The target was an endonuclease/exonuclease/phosphatase domain-containing protein from Araneus ventricosus.

Target sequence: MLKIVFWNANGIKTKINEFRLFVNKYCPDAILLQETHLRPDRKIFLANYNSYYSYRANQHPQHPSGGTAILIRNNIPHNHIIPPNLRYVEACVVAINFKNQDPITLTSIYVPPTSDTSIFTFDIEVLLQISPNQILCGDYNAHHTSWGCNYDCPRGNSIKAFALQAGLEILAPSTPTKFGTNSANTTDFAIVKKFLYPYETHSISELSSNHNPIKLNFFLQYSIPKYPGKLKTNWKKFKDTLKNSEFINPHFVNTFQDLLF

Starting nanobody, numbered sequentially along its chain: EVQLVESGGGLVQAGGSLRLSCAASGFTFSSSNMGWYRQAPGKQRVVVASILSNGSTFYPDSVKGRFTISRDNAKNTVYLQMNSLKPEDTAVYYCAKLYGRNINKIDHWGQGTQVTVSS

Computed backbone of the complex, before any changes:
């Protein structure tokens, strides 16, 4: 089972202790965060997880804002991916490399409410080109009755039309994810490309934010390599791959270290 | 009218085997996602196996390696082969038609068949 939690934290720094308790309780494989409000080079330290970040550029000096993150278990083989040329959305991307399966790309995505109501889908198209199997979880700031909102907004209409045209699925919890003074809506959900497994998803009324964390479990069977195998490798290609990588999965490094002998 | 009719339940000794069958009618079976669920006395109904129309299957850890779900689209039937049965497997077993791929969204339930595993 692949256990995913995604959450618009609306600032994580003052919430770290409750966040750690939540992670210990739910034991997710991956945690996809939006609106971390972290300054560059600030990190979340969580035992047994590697972390990857996309910080918002040009933050106010006194008011850290935006950014996305992915925290993923150390024992899951993965690599960080820097997406090219995003203009309208914020995203952090990892690829999961389960044995005997095509890579699965996880994306923590945030669509700003001030973005254009349709042009942001060009950035989603860029993200969809990274791999054939895609799971994009986050805060889309989009309302549509087809995923449980009380009304349709222009951004919601654009996502609905885009998903239909591109053959994507929208996986949303059955209860609201975002809460205002007099409103409760579902604006946090997953968009899935060609990942056809049984699943469950729930909005969890925990943690301090105007958004609930969302649990998304896919019921697939996978194996984590116990031992790194011997690989025939092109040492030049391997070195070039490492040169272009932003982060190194400790599990992945152990596998390739066995090849150096 | 959608109908799901379970059969093959009964009493069996621990370590034994049973095969449950679910005859489906009133919908396009070959394009539907199906599952088996069980409810022990005083407990919630939980999934024990699912099979999608594309043949993809799922099993929780409690039954993995012991239970096998299968389908016969020509007979509109879904099966559950239960091997190495334990007293903990004692429950009413329900066939279900899923709404999409969400295992918690059930479009239609069968009436259930009792499975009792004696020690």
């Amino acid at each position: 089972m692949l256990k995913i939690v995604f959450w618009n934290a609306n600032g994580i720094k003052t919430k770290i202790n409750e966040f750690r308790l939540f992670v210990n309780k739910y034991c997710p494989d991956a945690i996809l965060l939006q609106e971390t409000h972290l300054r560059p080079d600030r990190k979340i330290f969580l035992a047994n997880y590697n972390s990857y970040y996309s910080y918002r550029a040009n933050q106010h000096p006194q008011h850290p804002s935006g950014g996305t993150a992915i925290l993923i278990r150390n024992n899951i083989p993965h690599n960080h991916i820097i997406p090219p040329n995003l203009r309208y959305v914020e995203a952090c991307v990892v690829a999961i490399n389960f044995k005997n399966q095509d890579p699965i790309t996880l994306t923590s995505i945030y669509v700003p409410p001030t973005s254009d109501t349709s042009i942001f889908t060009f950035d989603i198209e860029v993200l969809l080109q990274i791999s054939p199997n895609q799971i994009l979880c986050g805060d889309y700031n989009a309302h549509h009755t087809s995923w449980g909102c009380n009304y349709d907004c222009p951004r919601g209409n654009s996502i609905k039309a885009f998903a239909l045209q591109a053959g994507l699925e929208i996986l949303a919890p059955s209860t609201p994810t975002k809460f205002g003074t007099n409103s409760a809506n579902t604006t946090d959900f997953a968009i899935v490309k060609k990942f056809l497994y049984p699943y469950e998803t729930h909005s969890i009324s925990e943690l301090s934010s105007n958004h609930n964390p969302i649990k998304l479990n896919f019921f697939l069977q996978y194996s984590i390599p116990k031992y790194p195998g011997k690989l025939k490798t092109n040492w030049k290609k391997f070195k070039d791959t490492l040169k272009n990588s932003e982060f190194i999965n400790p599990h992945f490094v152990n596998t390739f270290q066995d090849l150096l002998f | 009218e959608v109908q799901l009719v379970e059969s093959g339940g009964g009493l069996v000794q621990a370590g034994g085997s049973l095969r449950l069958s679910c005859a489906a009618s009133g919908f396009t079976f070959s394009s539907s996602n199906m599952g088996w669920y069980r409810q022990a006395p005083g407990k919630q109904r939980v999934v024990v196996a699912s099979i999608l129309s594309n043949g993809s299957t799922f099993y929780p850890d409690s039954v993995k390696g012991r239970f096998t779900i299968s389908r016969d689209n020509a007979k509109n039937t879904v099966y559950l082969q239960m091997n190495s049965l334990k007293p903990e497997d004692t429950a009413v077993y329900y066939c279900a038609k899923l709404y999409g791929r969400n295992i918690n969204k059930i479009d239609h339930w069968g009436q259930g068949t009792q499975v009792t595993v004696s020690s």

All structures and binding effects here came from calculation rather than experiment.

The first variant combined L52I in CDR2 with N102L and I103V in CDR3, and predicted binding was far weaker than for the starting design. The binder's I52 still lay against target P198 but lost Y197, while L102 and V103 kept their predecessors' contacts with target Y199 and F219. Losing Y197 may have hurt, but the three mutations' effects could not be separated.

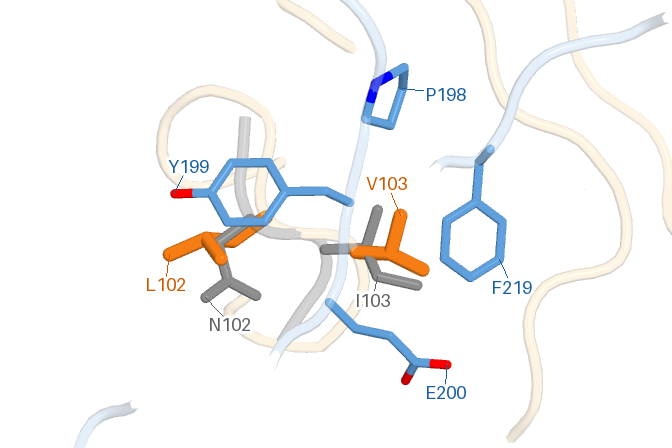
I103V and N102L are shown near target P198, Y199 and F219, with old side chains gray, new ones orange and target residues blue. Dashes in these pictures mark polar contacts in a single prediction; the description keeps to bonds found in a majority of the models.

Back on the starting design, S50R and Y59W in CDR2, together with R101Q in CDR3, were strongly disfavored by the calculation. No reliable bound arrangement emerged. Originally, the binder's R101 had formed a salt bridge with target E169 and hydrogen bonds to the backbone of F195 and Y197. Neutral glutamine could not supply that bridge, though the bulky CDR2 replacements may also have mattered.

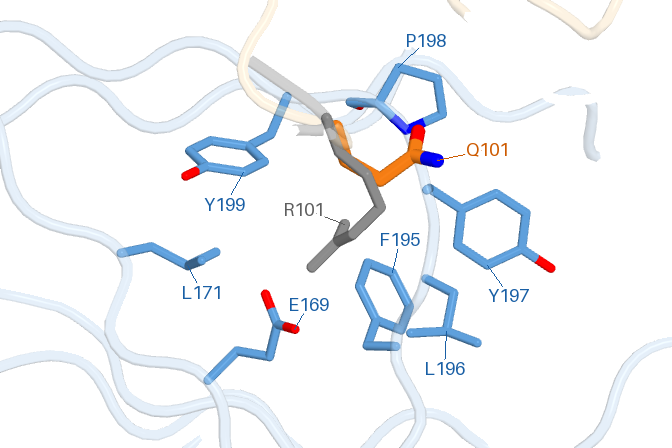
R101Q is shown with target E169, L171 and F195 through Y199.

I103Y alone left predicted binding about the same. The tyrosine preserved the backbone hydrogen bond to target Y199 and the contact with F219, adding packing along P198 to E200 and a hydrogen bond to E200. These extra contacts brought no evident benefit, and isoleucine stayed.

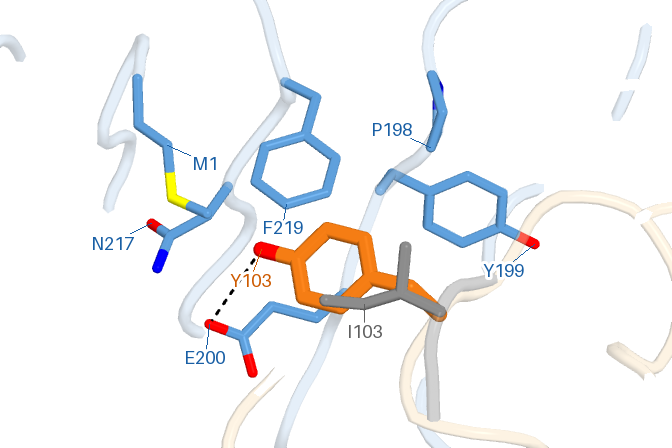
I103Y appears beside target P198, Y199, E200 and F219.

With N102R, the modelled interaction got weaker. Asparagine had simply rested on target Y199, whereas arginine also hydrogen-bonded to S174 and the backbone of A172 and T201. Meanwhile, the binder's F58 replaced L52 against target Y197 and P198, and its N104 lost a hydrogen bond to target E200. Accommodating arginine may have cost more than its new bonds returned.

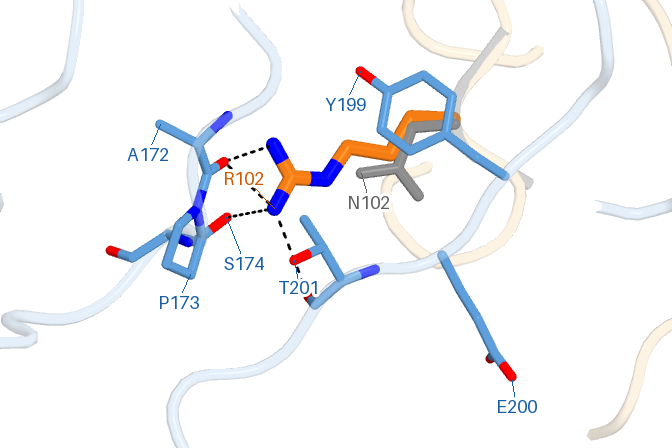
N102R is drawn with target A172, S174, Y199 and T201.

L52R made predicted binding much weaker. Leucine had sat against the rings of target Y197 and P198. Arginine kept P198 and reached L196, hydrogen-bonding to its backbone, but gave up Y197. As with the earlier isoleucine variant, this suggested that leucine's particular nonpolar shape suited the spot.

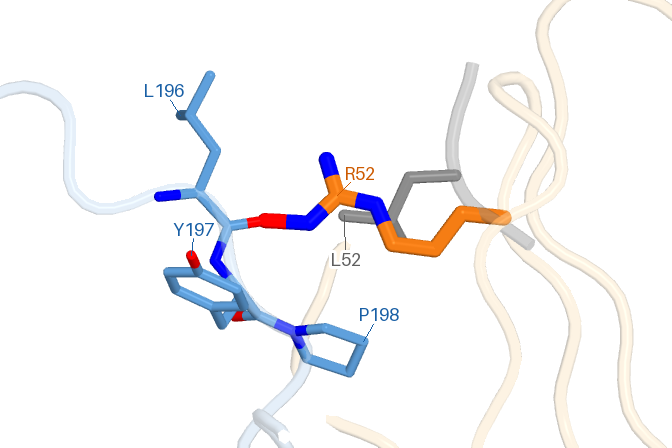
L52R is shown beside target L196, Y197 and P198.

The calculation disfavored the combination of F58W, Y59Q and N102A. In CDR2, W58 took over phenylalanine's contact with target F219, and position 59 made no lasting contact before or after. The binder's A102 still met target Y199, but L52 lost target Y197 and N104 traded its bond to target E200 for one to the T201 backbone. No single mutation could be blamed.

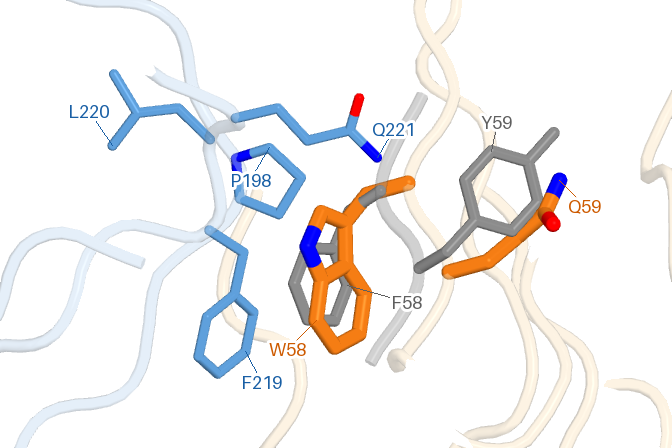
F58W and Y59Q appear with target P198, F219, L220 and Q221.

Next came S56W, R101L and N104K, for which predicted binding was weaker. In CDR2, W56 only grazed target L196, while in CDR3, K104 replaced hydrogen bonds with a salt bridge to target E200. The binder's L101 retained its packing and its backbone bond to target Y199, but lost the bridge to E169 and the bonds to F195 and Y197. That loss was a plausible cause, though not an isolated one.

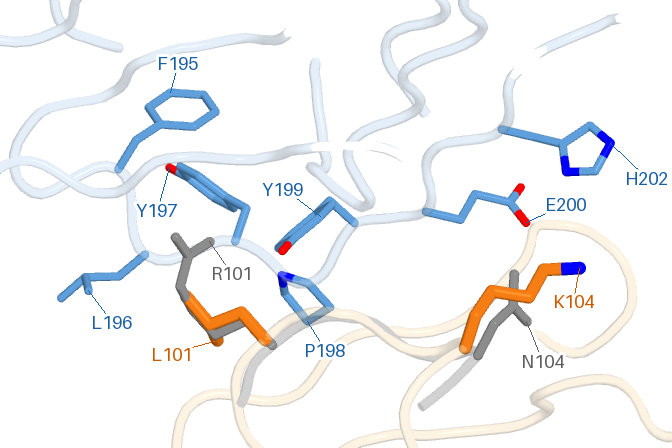
R101L and N104K are drawn with target F195 through E200 and H202.

N102M made little difference to the modelled interaction. Methionine lay on target Y199, as asparagine had, and extended to T201. The binder's L52 lost target Y197, and N104 lost its bond to target E200, so those losses did not always bring a net penalty. The starting design remained the running best.

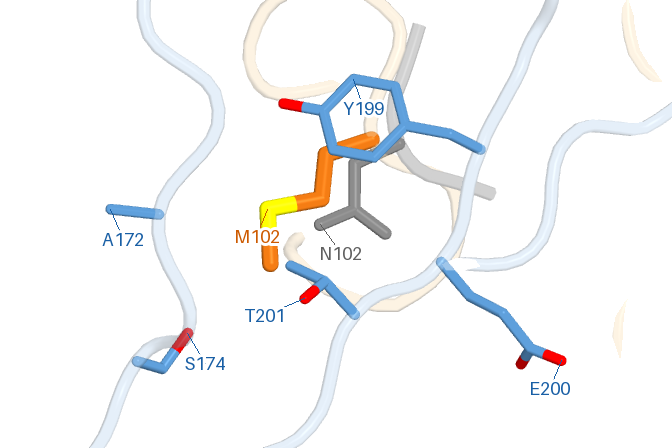
N102M is shown near target Y199, E200 and T201.

When S50K and R101M accompanied N102M, predicted binding became far weaker. The binder could not be placed on the target with confidence. Since N102M had been tolerated alone, suspicion fell on removing the arginine that paired with target E169, on putting a long, charged lysine near target P198, or on both.

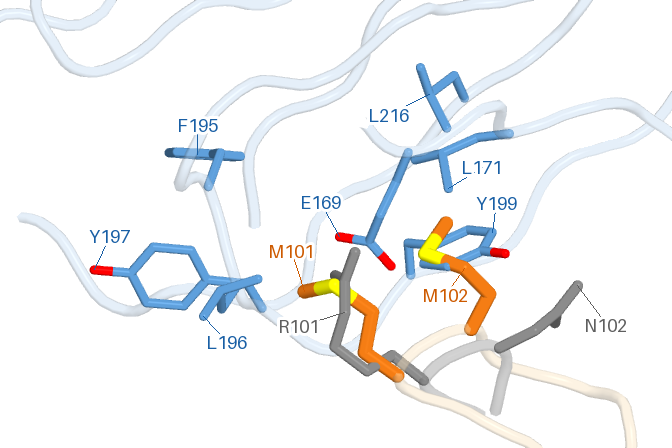
R101M and N102M are laid onto the earlier design's pose, near target E169, Y197 and Y199.

With S56I, F58W and G100R, the modelled interaction got stronger. Neither S56 nor G100 of the binder had made a persistent contact. Now I56 leaned on target Y197, and W58 spread from target F219 to L220. In CDR3, R100 formed a salt bridge with target E169 and a hydrogen bond to the I170 backbone. Both nonpolar coverage and charge pairing may have helped, and all three mutations entered the running best together.

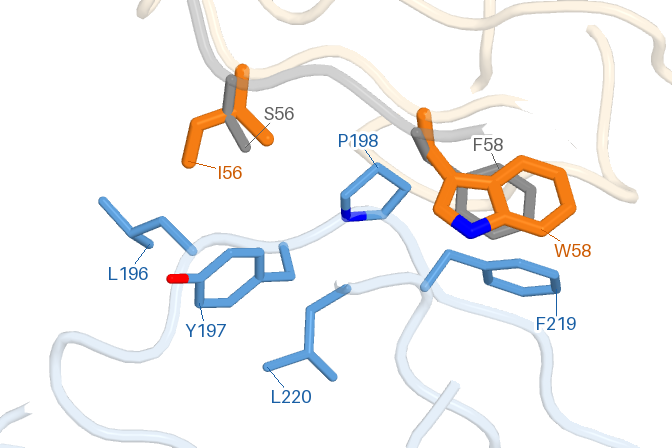
F58W and S56I appear with target Y197, P198, F219 and L220.

On that background, S50V was favored by the calculation. Serine had only brushed target P198, whereas valine packed against it, although the binder's I103 lost its own contact with that proline. A compact nonpolar side chain probably suited the ring, consistent with the poor showing of the variants carrying arginine or lysine here. The mutation was carried forward.

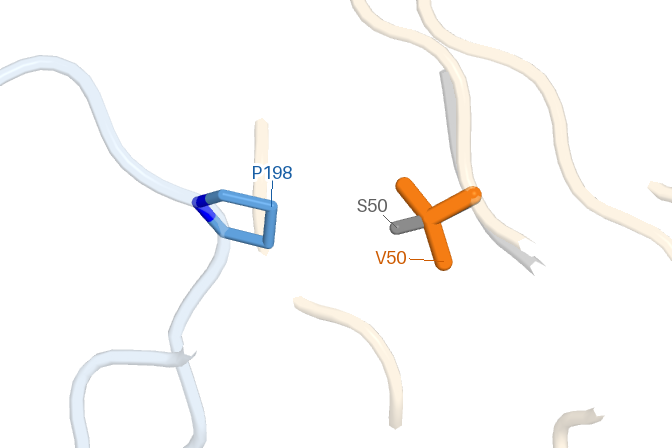
S50V is shown next to target P198.

W58K weakened the modelled interaction sharply. Lysine still touched target F219 and gained a salt bridge with E200, but the binder shifted: V50 left target P198, and L52 and I56 moved from target Y197 to F219. An aromatic ring at position 58 seemed to help keep CDR2 seated, and tryptophan stayed.

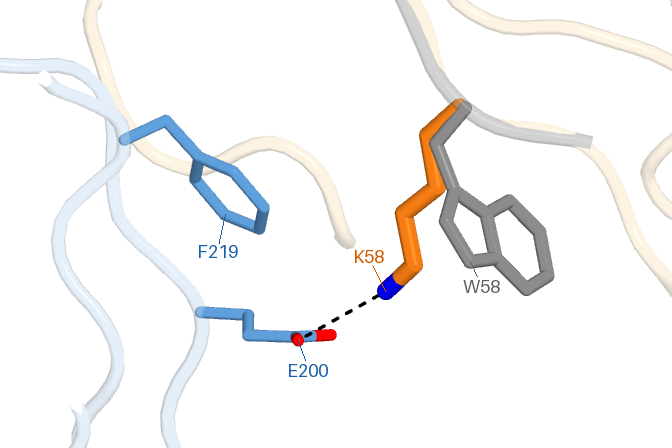
W58K is drawn with target E200 and F219, with the old binder laid onto the new pose.

The variant carrying I56R, W58F and R100S was roughly level with the running best in predicted binding. The binder's S100 gave up the bridge to target E169, but R56 kept contact with target Y197 and hydrogen-bonded to the L196 backbone. Its F58 lay against target P198 and F219. Gains may have offset losses, and none of these mutations was retained.

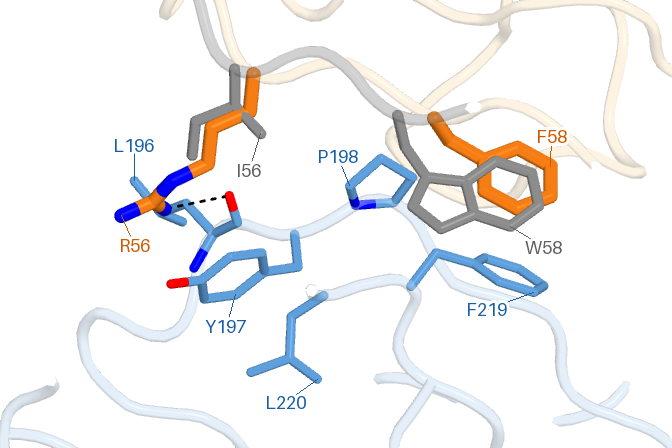
I56R and W58F appear near target L196, Y197, P198 and F219.

After N104S, predicted binding was stronger. Asparagine had hydrogen-bonded to target E200 and H202, while serine bonded only to E200. The contacts did not explain the gain, though a smaller polar group may have fitted more easily beside that target strand. This variant became the running best.

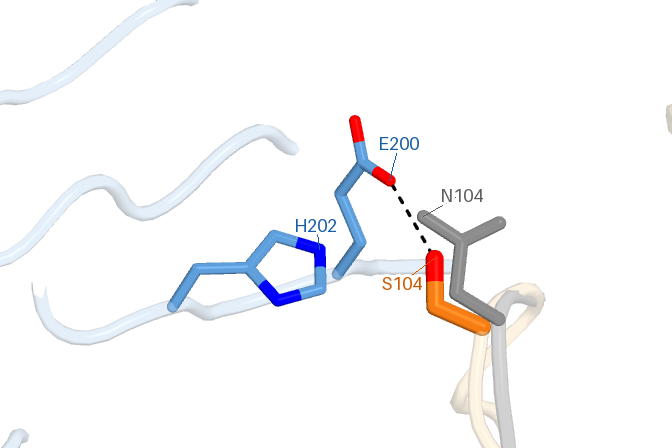
N104S is shown with target E200 and H202.

N54I, in CDR2, left the modelled interaction essentially unchanged. Isoleucine settled against target L196, which asparagine had hardly reached. The nonpolar pairing was chemically reasonable but brought no clear advantage, so it was not kept.

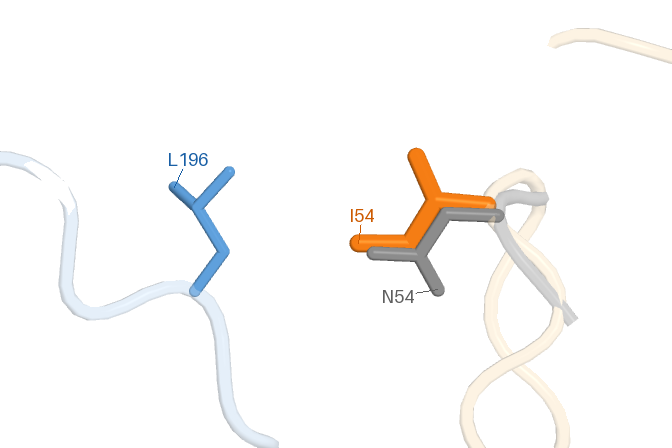
N54I appears beside target L196.

The best design overall carried S50V, S56I, F58W, G100R and N104S. Its predicted binding was far stronger than at the start, and its interface was modelled with confidence.

Final sequence: EVQLVESGGGLVQAGGSLRLSCAASGFTFSSSNMGWYRQAPGKQRVVVAVILSNGITWYPDSVKGRFTISRDNAKNTVYLQMNSLKPEDTAVYYCAKLYRRNISKIDHWGQGTQVTVSS

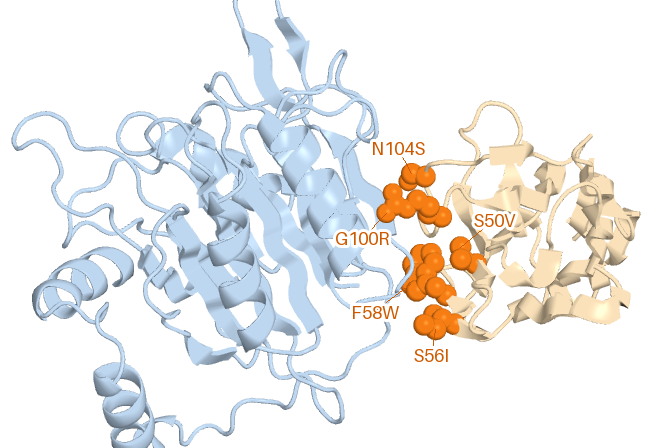
The whole final complex is shown with the target pale blue, the binder pale orange and the side chains that differ from the start as orange spheres.

So what did this target want? The predictions favored a CDR3 whose backbone paired with target Y199 through positions 101 and 103, with R101 reaching target E169 and the nearby backbone. Every variant lacking R101 was disfavored, although each carried other mutations too. The binder's R100 also paired with target E169, but its benefit was never isolated. Binder position 102 accepted asparagine or methionine, 103 accepted isoleucine or tyrosine, and 104 did best with a small, polar serine.

In CDR2, the predictions favored nonpolar cover for target Y197, P198 and F219: valine at binder position 50, leucine at 52 and an aromatic ring at 58, with isoleucine as one option at 56. They argued against arginine at 52 or 102, lysine at 58 and, less directly, long charged side chains at 50. A new hydrogen bond or salt bridge was no guarantee of stronger predicted binding, particularly when it disturbed that packing.